User: What does the starting design look like, and how does it sit on calpastatin?
Target sequence: MNAGPFELSRFRSAQQHAYGTALGELHSGRKESHWIWFVFPQLRGLGQSTMSETYGLDGLGEARAYLADPVLGARLRECVEVMLAHRLLGASAVLGELDAMKFRSCLSLFALADPAEPLFTAALDAFFNGESDPKTLALLARRGGA
Starting minibinder: SPYGILKPILTPEEFEIYLRIVSDPELALRKSSEFSRILERAKRRDPEEFKRKAKEFLEAVKREGIRLPELSEDIIIDLIYYQ

The predicted pose of the binder on its target:
């Protein structure tokens, strides 16, 4: 059981100046600048870069805290909804191939963090044939064993 | 120059754009997706050679003390290693 607060301020700080640009690029249907790590967070351990480590979420507990945050949770849902408006284009066309993989990892984590919320599974259905990221699932299984 | 290490895996047009982006920090910030997509195409054409050349490039950049625009390095690392 986690007794301490999660360090979510790193996301709020990164988004303070970048969220408007990120949302605008999503609305346009083409990502142009770099924001994937802190707009569509992924489980820590999937990437090796400094950004992947910094903005990696430790597990389902931190993902739940992220969704419960009134700013971060609302923004994540907003961005996924805007992505769904582009379902005919597809995730790779909007985000690029690497960032579409990160988007799938993100959706997979958050679908497990809140199974009652239909948004993340709906996006997995729309963009990825309902298939979760197997590497996210495998890492969560390894960490959740205890 | 380490920037030439990637030349064999890029088209001439891709290499010219790549050089412009890595040499100009303001452009790298605005066009990181274009940089990423160029490298993604190279990776798709030959994944093993891309990985070898991208690692060679990062090692040479580190060895020569060259400072890449901040997120360019993160993008290359994730293209090599993201699971």
């Amino acid at each position: 059981m986690n007794a301490g607060p999660f360090e979510l301020s790193r996301f709020r700080s990164a988004q303070q100046h970048a969220y408007g640009t990120a949302l605008g690029e999503l609305h346009s249907g083409r990502k142009e600048s770099h924001w994937i790590w802190f707009v569509f967070p992924q489980l820590r351990g999937l990437g090796q870069s400094t950004m992947s480590e910094t903005y990696g979420l430790d597990g389902l507990g931190e993902a739940r805290a992220y969704l419960a945050d009134p700013v971060l949770g609302a923004r994540l849902r907003e961005c996924v909804e805007v992505m769904l408006a582009h379902r005919l284009l597809g995730a790779s066309a909007v985000l690029g191939e690497l960032d579409a993989m990160k988007f799938r990892s993100c959706l997979s984590l958050f679908a497990l963090a809140d199974p009652a919320e239909p948004l993340f599974t709906a996006a997995l259905d729309a963009f990825f044939n309902g298939e979760s990221d197997p590497k996210t699932l495998a890492l969560l299984a390894r960490r959740g064993g205890a | 120059s380490p920037y030439g290490i990637l030349k064999p895996i890029l088209t001439p047009e891709e290499f010219e754009i790549y050089l412009r982006i890595v040499s100009d920090p303001e452009l790298a910030l605005r066009k990181s997706s274009e940089f990423s997509r160029i490298l993604e195409r190279a990776k798709r054409r030959d994944p093993e050679e891309f990985k070898r050349k991208a690692k060679e490039f990062l090692e040479a950049v580190k060895r020569e003390g060259i400072r890449l625009p901040e997120l360019s390095e993160d993008i290359i690392i994730d293209l090599i290693y993201y699971q």

Reply: Every structure here is a prediction, and every effect on binding is computed from the modelled interface rather than measured. The binder's third helix runs along the target's R30 to H34 loop and reaches target E97. Its fifth helix and tail lie against target W37, L46 to S52, and L98 to S105.

User: Binder Y81 touches target Q48, while binder Y82 lies against target L46, G47, L98, M101 and K102 and hydrogen-bonds to S105. Would Y81->F with Y82->F mature affinity?

Reply: No, predicted affinity erodes sharply. Both rings keep their neighbours, but the bond to target S105 disappears. That suggests the Y82 hydroxyl matters, though this mutant cannot separate the two changes.

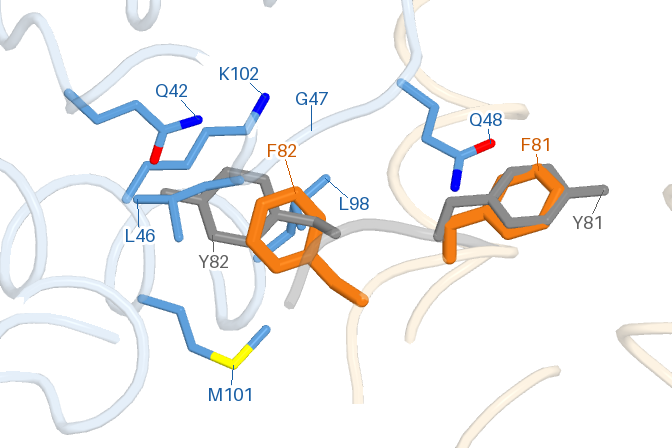
Y81->F and Y82->F near target L46, Q48, L98 and M101, with old side chains gray, new ones orange and target residues blue. Here and below, any dashes link polar atoms that lie close in one sampled model; the text goes by what most predictions agree on, which may be fewer bonds.

User: Does Y82->T alone, replacing that well-surrounded ring, hurt binding?

Reply: Yes, predicted binding suffers badly. Threonine reaches only target M101, and binder D78 loses hydrogen bonds too. A hydroxyl on so short a side chain apparently cannot replace one held out on a space-filling ring.

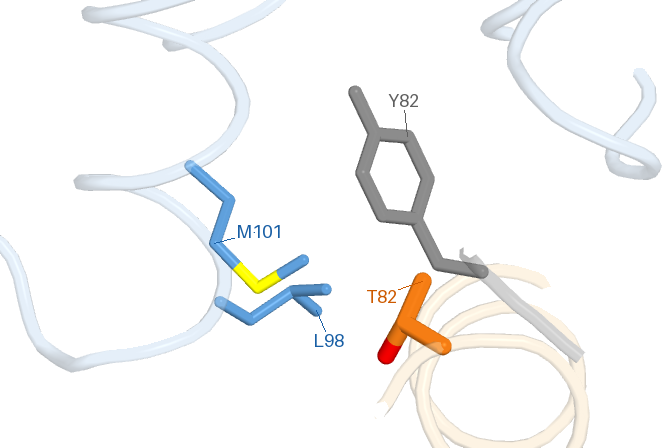
Y82->T near target L98 and M101, with the old binder laid onto the new pose.

User: Binder D24 sits in a loop with no steady target contact. Does D24->N make a weaker binder?

Reply: No, predicted binding is about the same. Asparagine makes no steady contact either, so this charge seems unimportant. The starting design remains the running best.

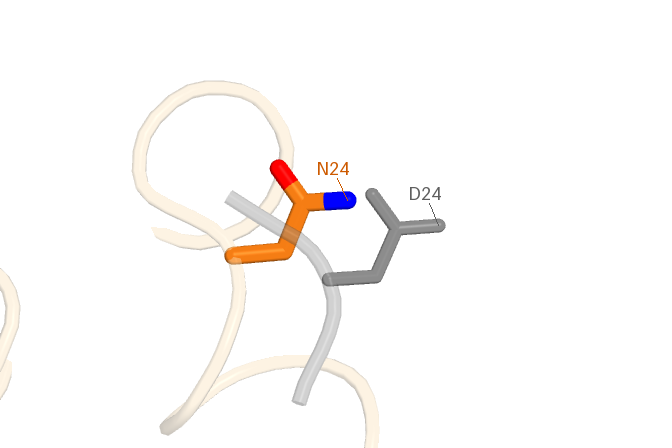
D24->N, with no target residue close enough to be drawn.

User: Could Y81->T, replacing the ring beside target Q48, boost binding?

Reply: Yes, it is predicted to, and this becomes the running best. Threonine still touches target Q48 and adds a hydrogen bond to its backbone, plausibly because its hydroxyl sits closer to the helix. Binder L29 also gains a backbone bond with target H34, and binder E70 meets target T50.

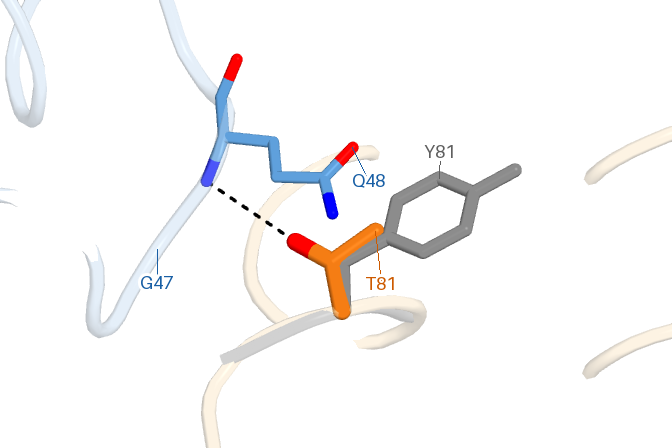
Y81->T beside target G47 and Q48.

User: Binder L29 has that backbone bond, and binder E40 bonds to the backbone of target E97 and L98, close to E97's negative charge. Would L29->F with E40->H mature affinity?

Reply: Yes, predicted affinity rises, and both changes join the running best. F29 keeps the backbone bond and rests against target S33 and H34. H40 hydrogen-bonds to target E97 and touches L98. Added ring contact or relief of charge repulsion could contribute, but neither change is isolated.

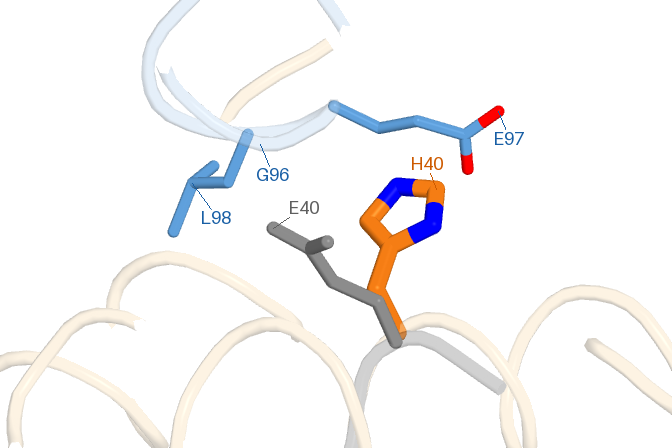
E40->H near target G96, E97 and L98.

User: Binder E70 touches target T50, and binder I75 touches target H34. Does E70->N with I75->T hurt binding?

Reply: Yes, the predicted loss is large. N70 has no steady contact, and T75 only grazes target H34 and L98. Both smaller side chains seem to withdraw from the target, so either could be responsible.

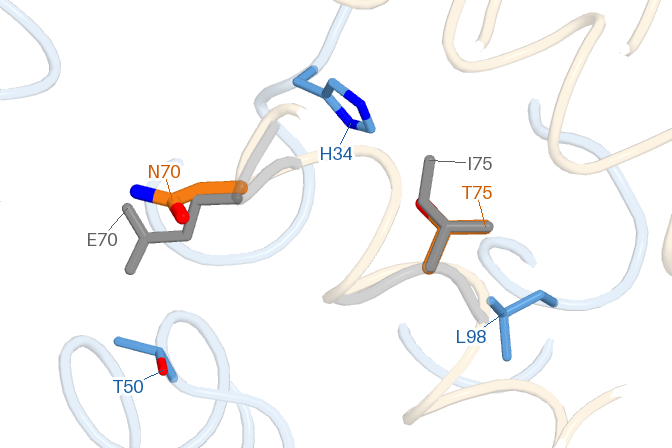
E70->N and I75->T near target H34, T50 and L98.

User: Binder T81 bonds to the backbone of target Q48. Does going back with T81->Y make a weaker binder?

Reply: No, predicted binding is essentially unchanged. Tyrosine touches target Q48 without the bond, while binder D74 switches hydrogen-bond partners. Threonine's earlier advantage therefore seems to depend on the rest of the design. The running best keeps T81.

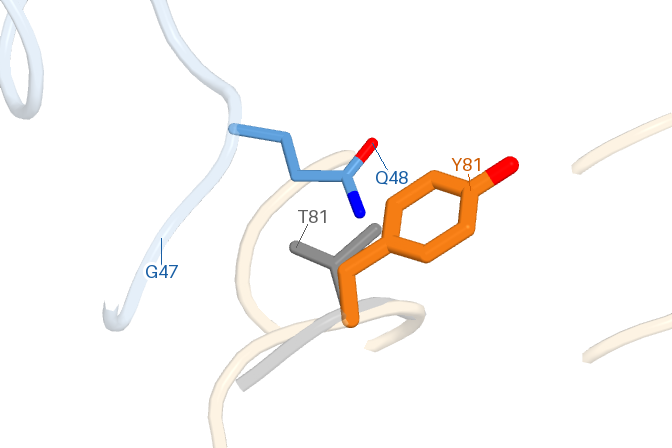
T81->Y beside target G47 and Q48.

User: Binder S33 lies against target E32 and bonds to the backbone of target K31 and E32. Could S33->K boost binding?

Reply: No, predicted binding drops greatly. Lysine bonds to the backbone of target K31 and V94 but brings positive charge near target R30. The binder's backbone bonds to target E32 and H34 are lost, suggesting that a long, charged side chain disrupts this close pairing.

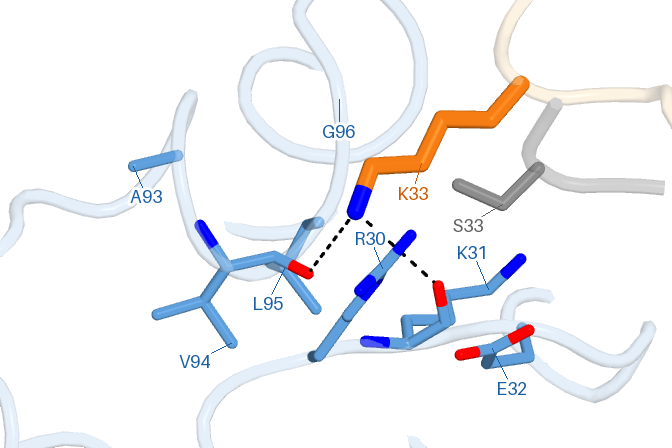
S33->K among target R30, K31, E32 and V94.

User: Binder L71 touches target H34, and binder Q83 hydrogen-bonds to target K135. Would L71->W with Q83->D mature affinity?

Reply: No, predicted affinity erodes. D83 forms a salt bridge with target K135 and W71 still touches H34, but binder F29 loses its backbone bond there. Tryptophan may be too bulky, though the pairing leaves the cause open.

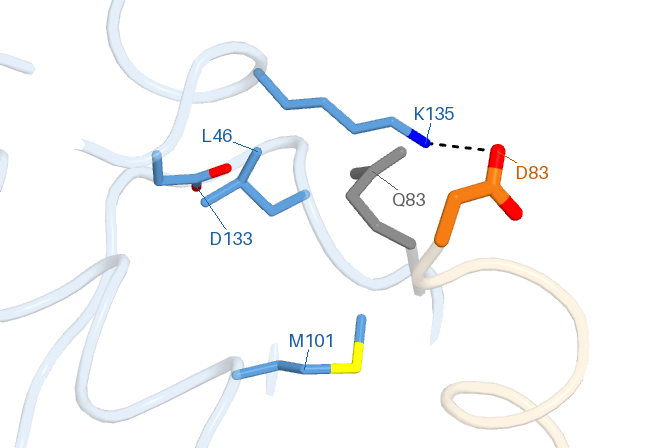
Q83->D near target L46, M101 and K135.

User: Binder D78 hydrogen-bonds to target W37 and S49 and forms a salt bridge with K102. Does D78->V, together with S33->V beside target K31 and E32, hurt binding?

Reply: Yes, predicted binding falls steeply, and the binder cannot be placed reliably, so there are no new contacts to read. Valine offers neither charge nor side-chain hydrogen bonds, which could matter at either site.

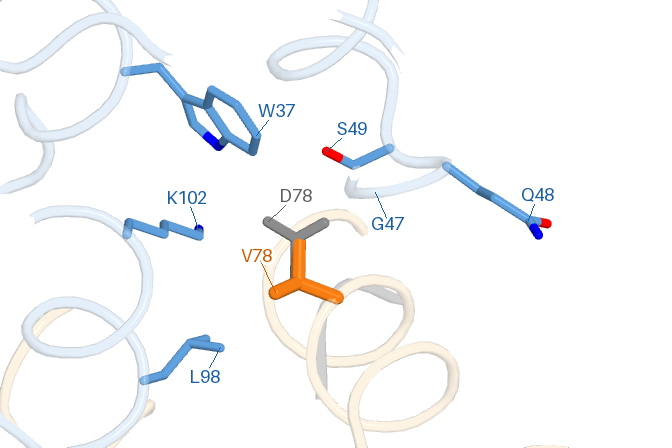
D78->V laid onto the earlier design's pose, near target W37, S49 and K102.

User: Binder D74 touches target S49 and bonds to the backbone of T50 and M51. Does D74->S, with S33->N at the target's K31 and E32, make a weaker binder?

Reply: Yes, it is predicted to be weaker. N33 keeps the backbone pairing with target E32 and bonds to the backbone of L95. S74 touches target W37 and M51 but loses aspartate's backbone bonds. That loss is a plausible cause, although the larger residue at 33 may share it.

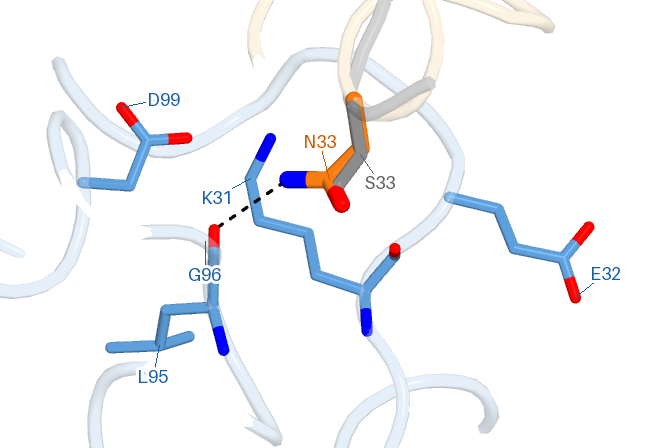
S33->N near target K31, E32 and L95.

User: Could E70->N on its own, at the contact with target T50, boost binding?

Reply: No, it is predicted to reduce binding. Asparagine again makes no steady contact, and binder D74 loses its bond to the backbone of target M51. Glutamate's reach or charge appears useful. The drop is smaller than with I75->T included, so that change probably carries its own cost.

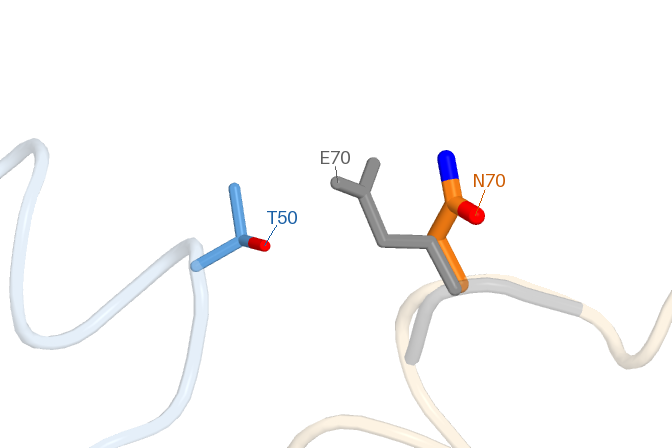
E70->N beside target T50.

User: Would D78->P, replacing the aspartate that links target W37, S49 and K102, mature affinity?

Reply: No, predicted affinity erodes severely. The binder shifts, and proline touches only target L98. Losing the polar network is the likely reason, and proline may also distort the fifth helix.

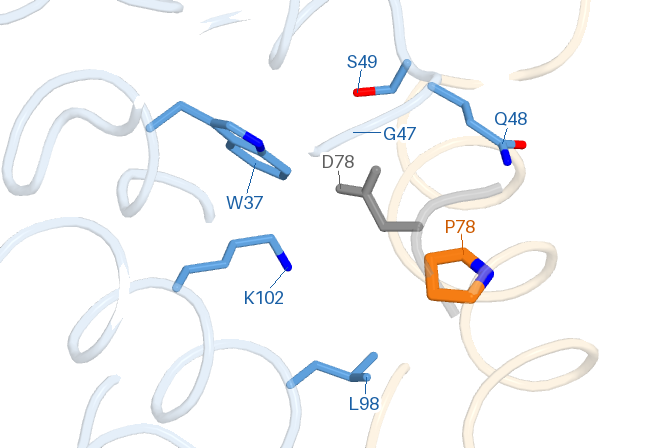
D78->P near target W37, S49, L98 and K102.

User: Binder L71 sits in a loop against target H34. Does L71->P hurt binding?

Reply: No, it is predicted to help, and P71 joins the running best. Proline touches both target H34 and W37. Its compact ring probably suits these aromatic side chains, and it may steady the loop leading into the fifth helix.

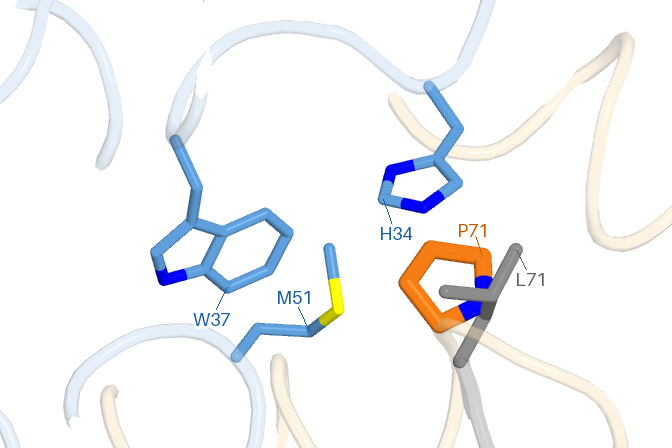
L71->P near target H34, W37 and M51.

User: Binder S33 lies against target K31 and E32, and binder H40 now touches only target E97. Does S33->A with H40->D make a weaker binder?

Reply: No, predicted binding holds level, and the running best stays. A33 keeps the backbone pairing with target E32, and D40 still touches E97. Unless the changes offset each other, smallness matters more than a hydroxyl at 33, and an acid is tolerable at 40. That weakens charge relief as an explanation for the earlier gain.

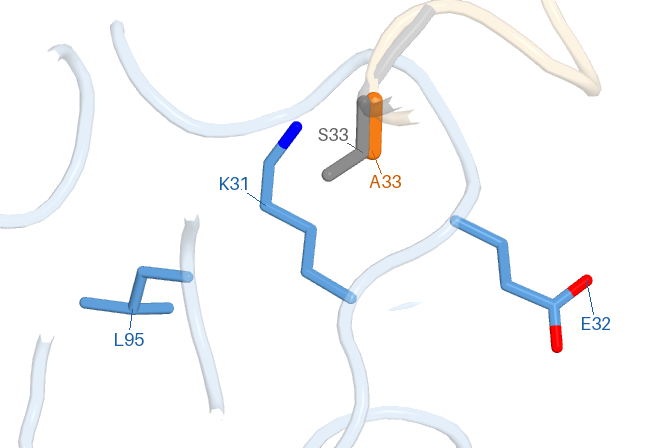
S33->A near target K31, E32 and L95.

User: Binder R37 touches target G96, bonds to the backbone of A93 and V94, and lies near the positive target R30. Could R37->L boost binding?

Reply: No, a large drop is predicted. Leucine makes no steady target contact. Arginine's long reach and its bonds to the target's backbone apparently outweigh any repulsion from R30.

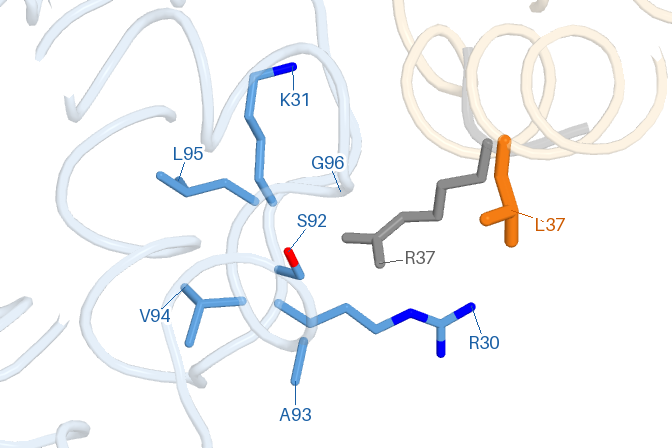
R37->L near target R30, A93, V94 and G96.

User: In the running best, binder D78 bonds to target W37, Q48, S49 and S52 and pairs with K102. Would D78->L mature affinity?

Reply: No, predicted affinity collapses, with no dependable placement of the binder. Leucine is close to aspartate in shape but nonpolar. Together with the valine and proline mutants, this suggests the site needs the carboxylate's charge and hydrogen bonding.

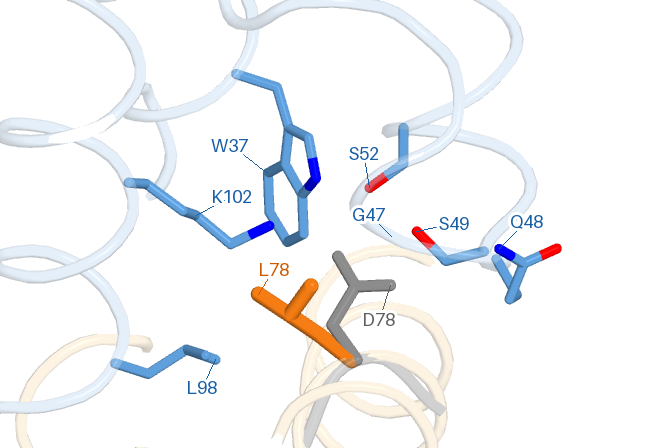
D78->L laid onto the earlier design's pose, near target W37, S49, S52 and K102.

User: Binder P71 rests against target H34 and W37. Does P71->R hurt binding?

Reply: Yes, heavily, according to the prediction. Arginine keeps both neighbours and adds target M51, but binder F29 and E70 lose their hydrogen bonds with target H34. As may happen with tryptophan, a large side chain here seems to unsettle nearby contacts.

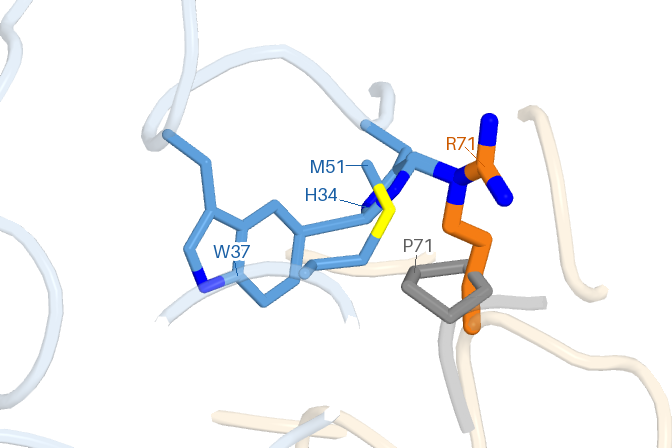
P71->R near target H34, W37 and M51.

User: Binder L79 touches target L98. Does L79->Y make a weaker binder?

Reply: Yes, predicted binding is weaker. Tyrosine still touches target L98, while binder R37 loses contact with target V94 and G96. The larger ring may nudge the third helix, but the local contacts do not explain the drop.

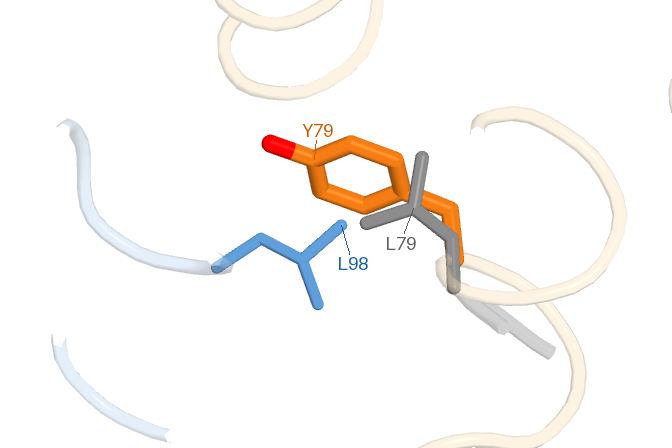
L79->Y beside target L98.

User: Which design comes out best overall?

Reply: The one carrying Y81->T, L29->F, E40->H and L71->P. It is predicted to bind far better than the start, with a confidently modelled interface.
Final sequence: SPYGILKPILTPEEFEIYLRIVSDPELAFRKSSEFSRILHRAKRRDPEEFKRKAKEFLEAVKREGIRLPEPSEDIIIDLITYQ

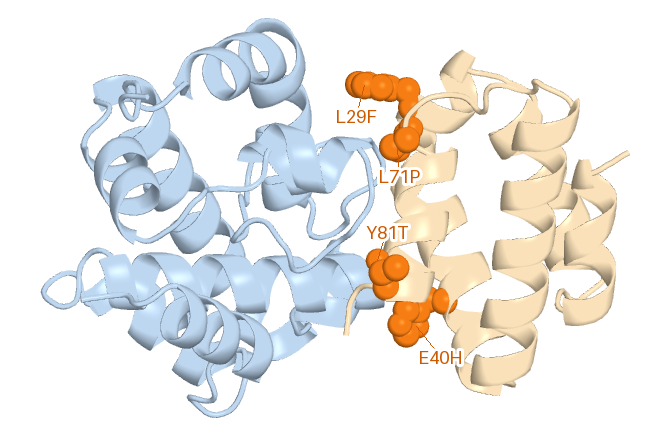
The whole final complex, with the target pale blue, the binder pale orange and side chains that differ from the start as orange spheres.

User: So what does this target want from a binder?

Reply: The predictions favor keeping binder D78 for the polar site formed by target W37, S49, S52 and K102, binder Y82 to lie between target L46, L98 and M101 and bond to S105, and binder R37 to reach the backbone of target A93 and V94. Around target H34 and E32, they favor compact proline at binder position 71, glutamate at 70, and a small serine or alanine at 33. Binder L79 is preferred to tyrosine, and I75 and D74 look worth keeping, though neither is changed alone.

Binder F29 and H40 help as a pair in the predictions, while positions 24, 81 and probably 40 allow some choice. The things to avoid are nonpolar residues at 78, leucine at 37, a short side chain at 82, lysine at 33 and bulk at 71. An added contact or salt bridge is no assurance of a predicted gain when the backbone pairing with the target's E32 to H34 loop is lost.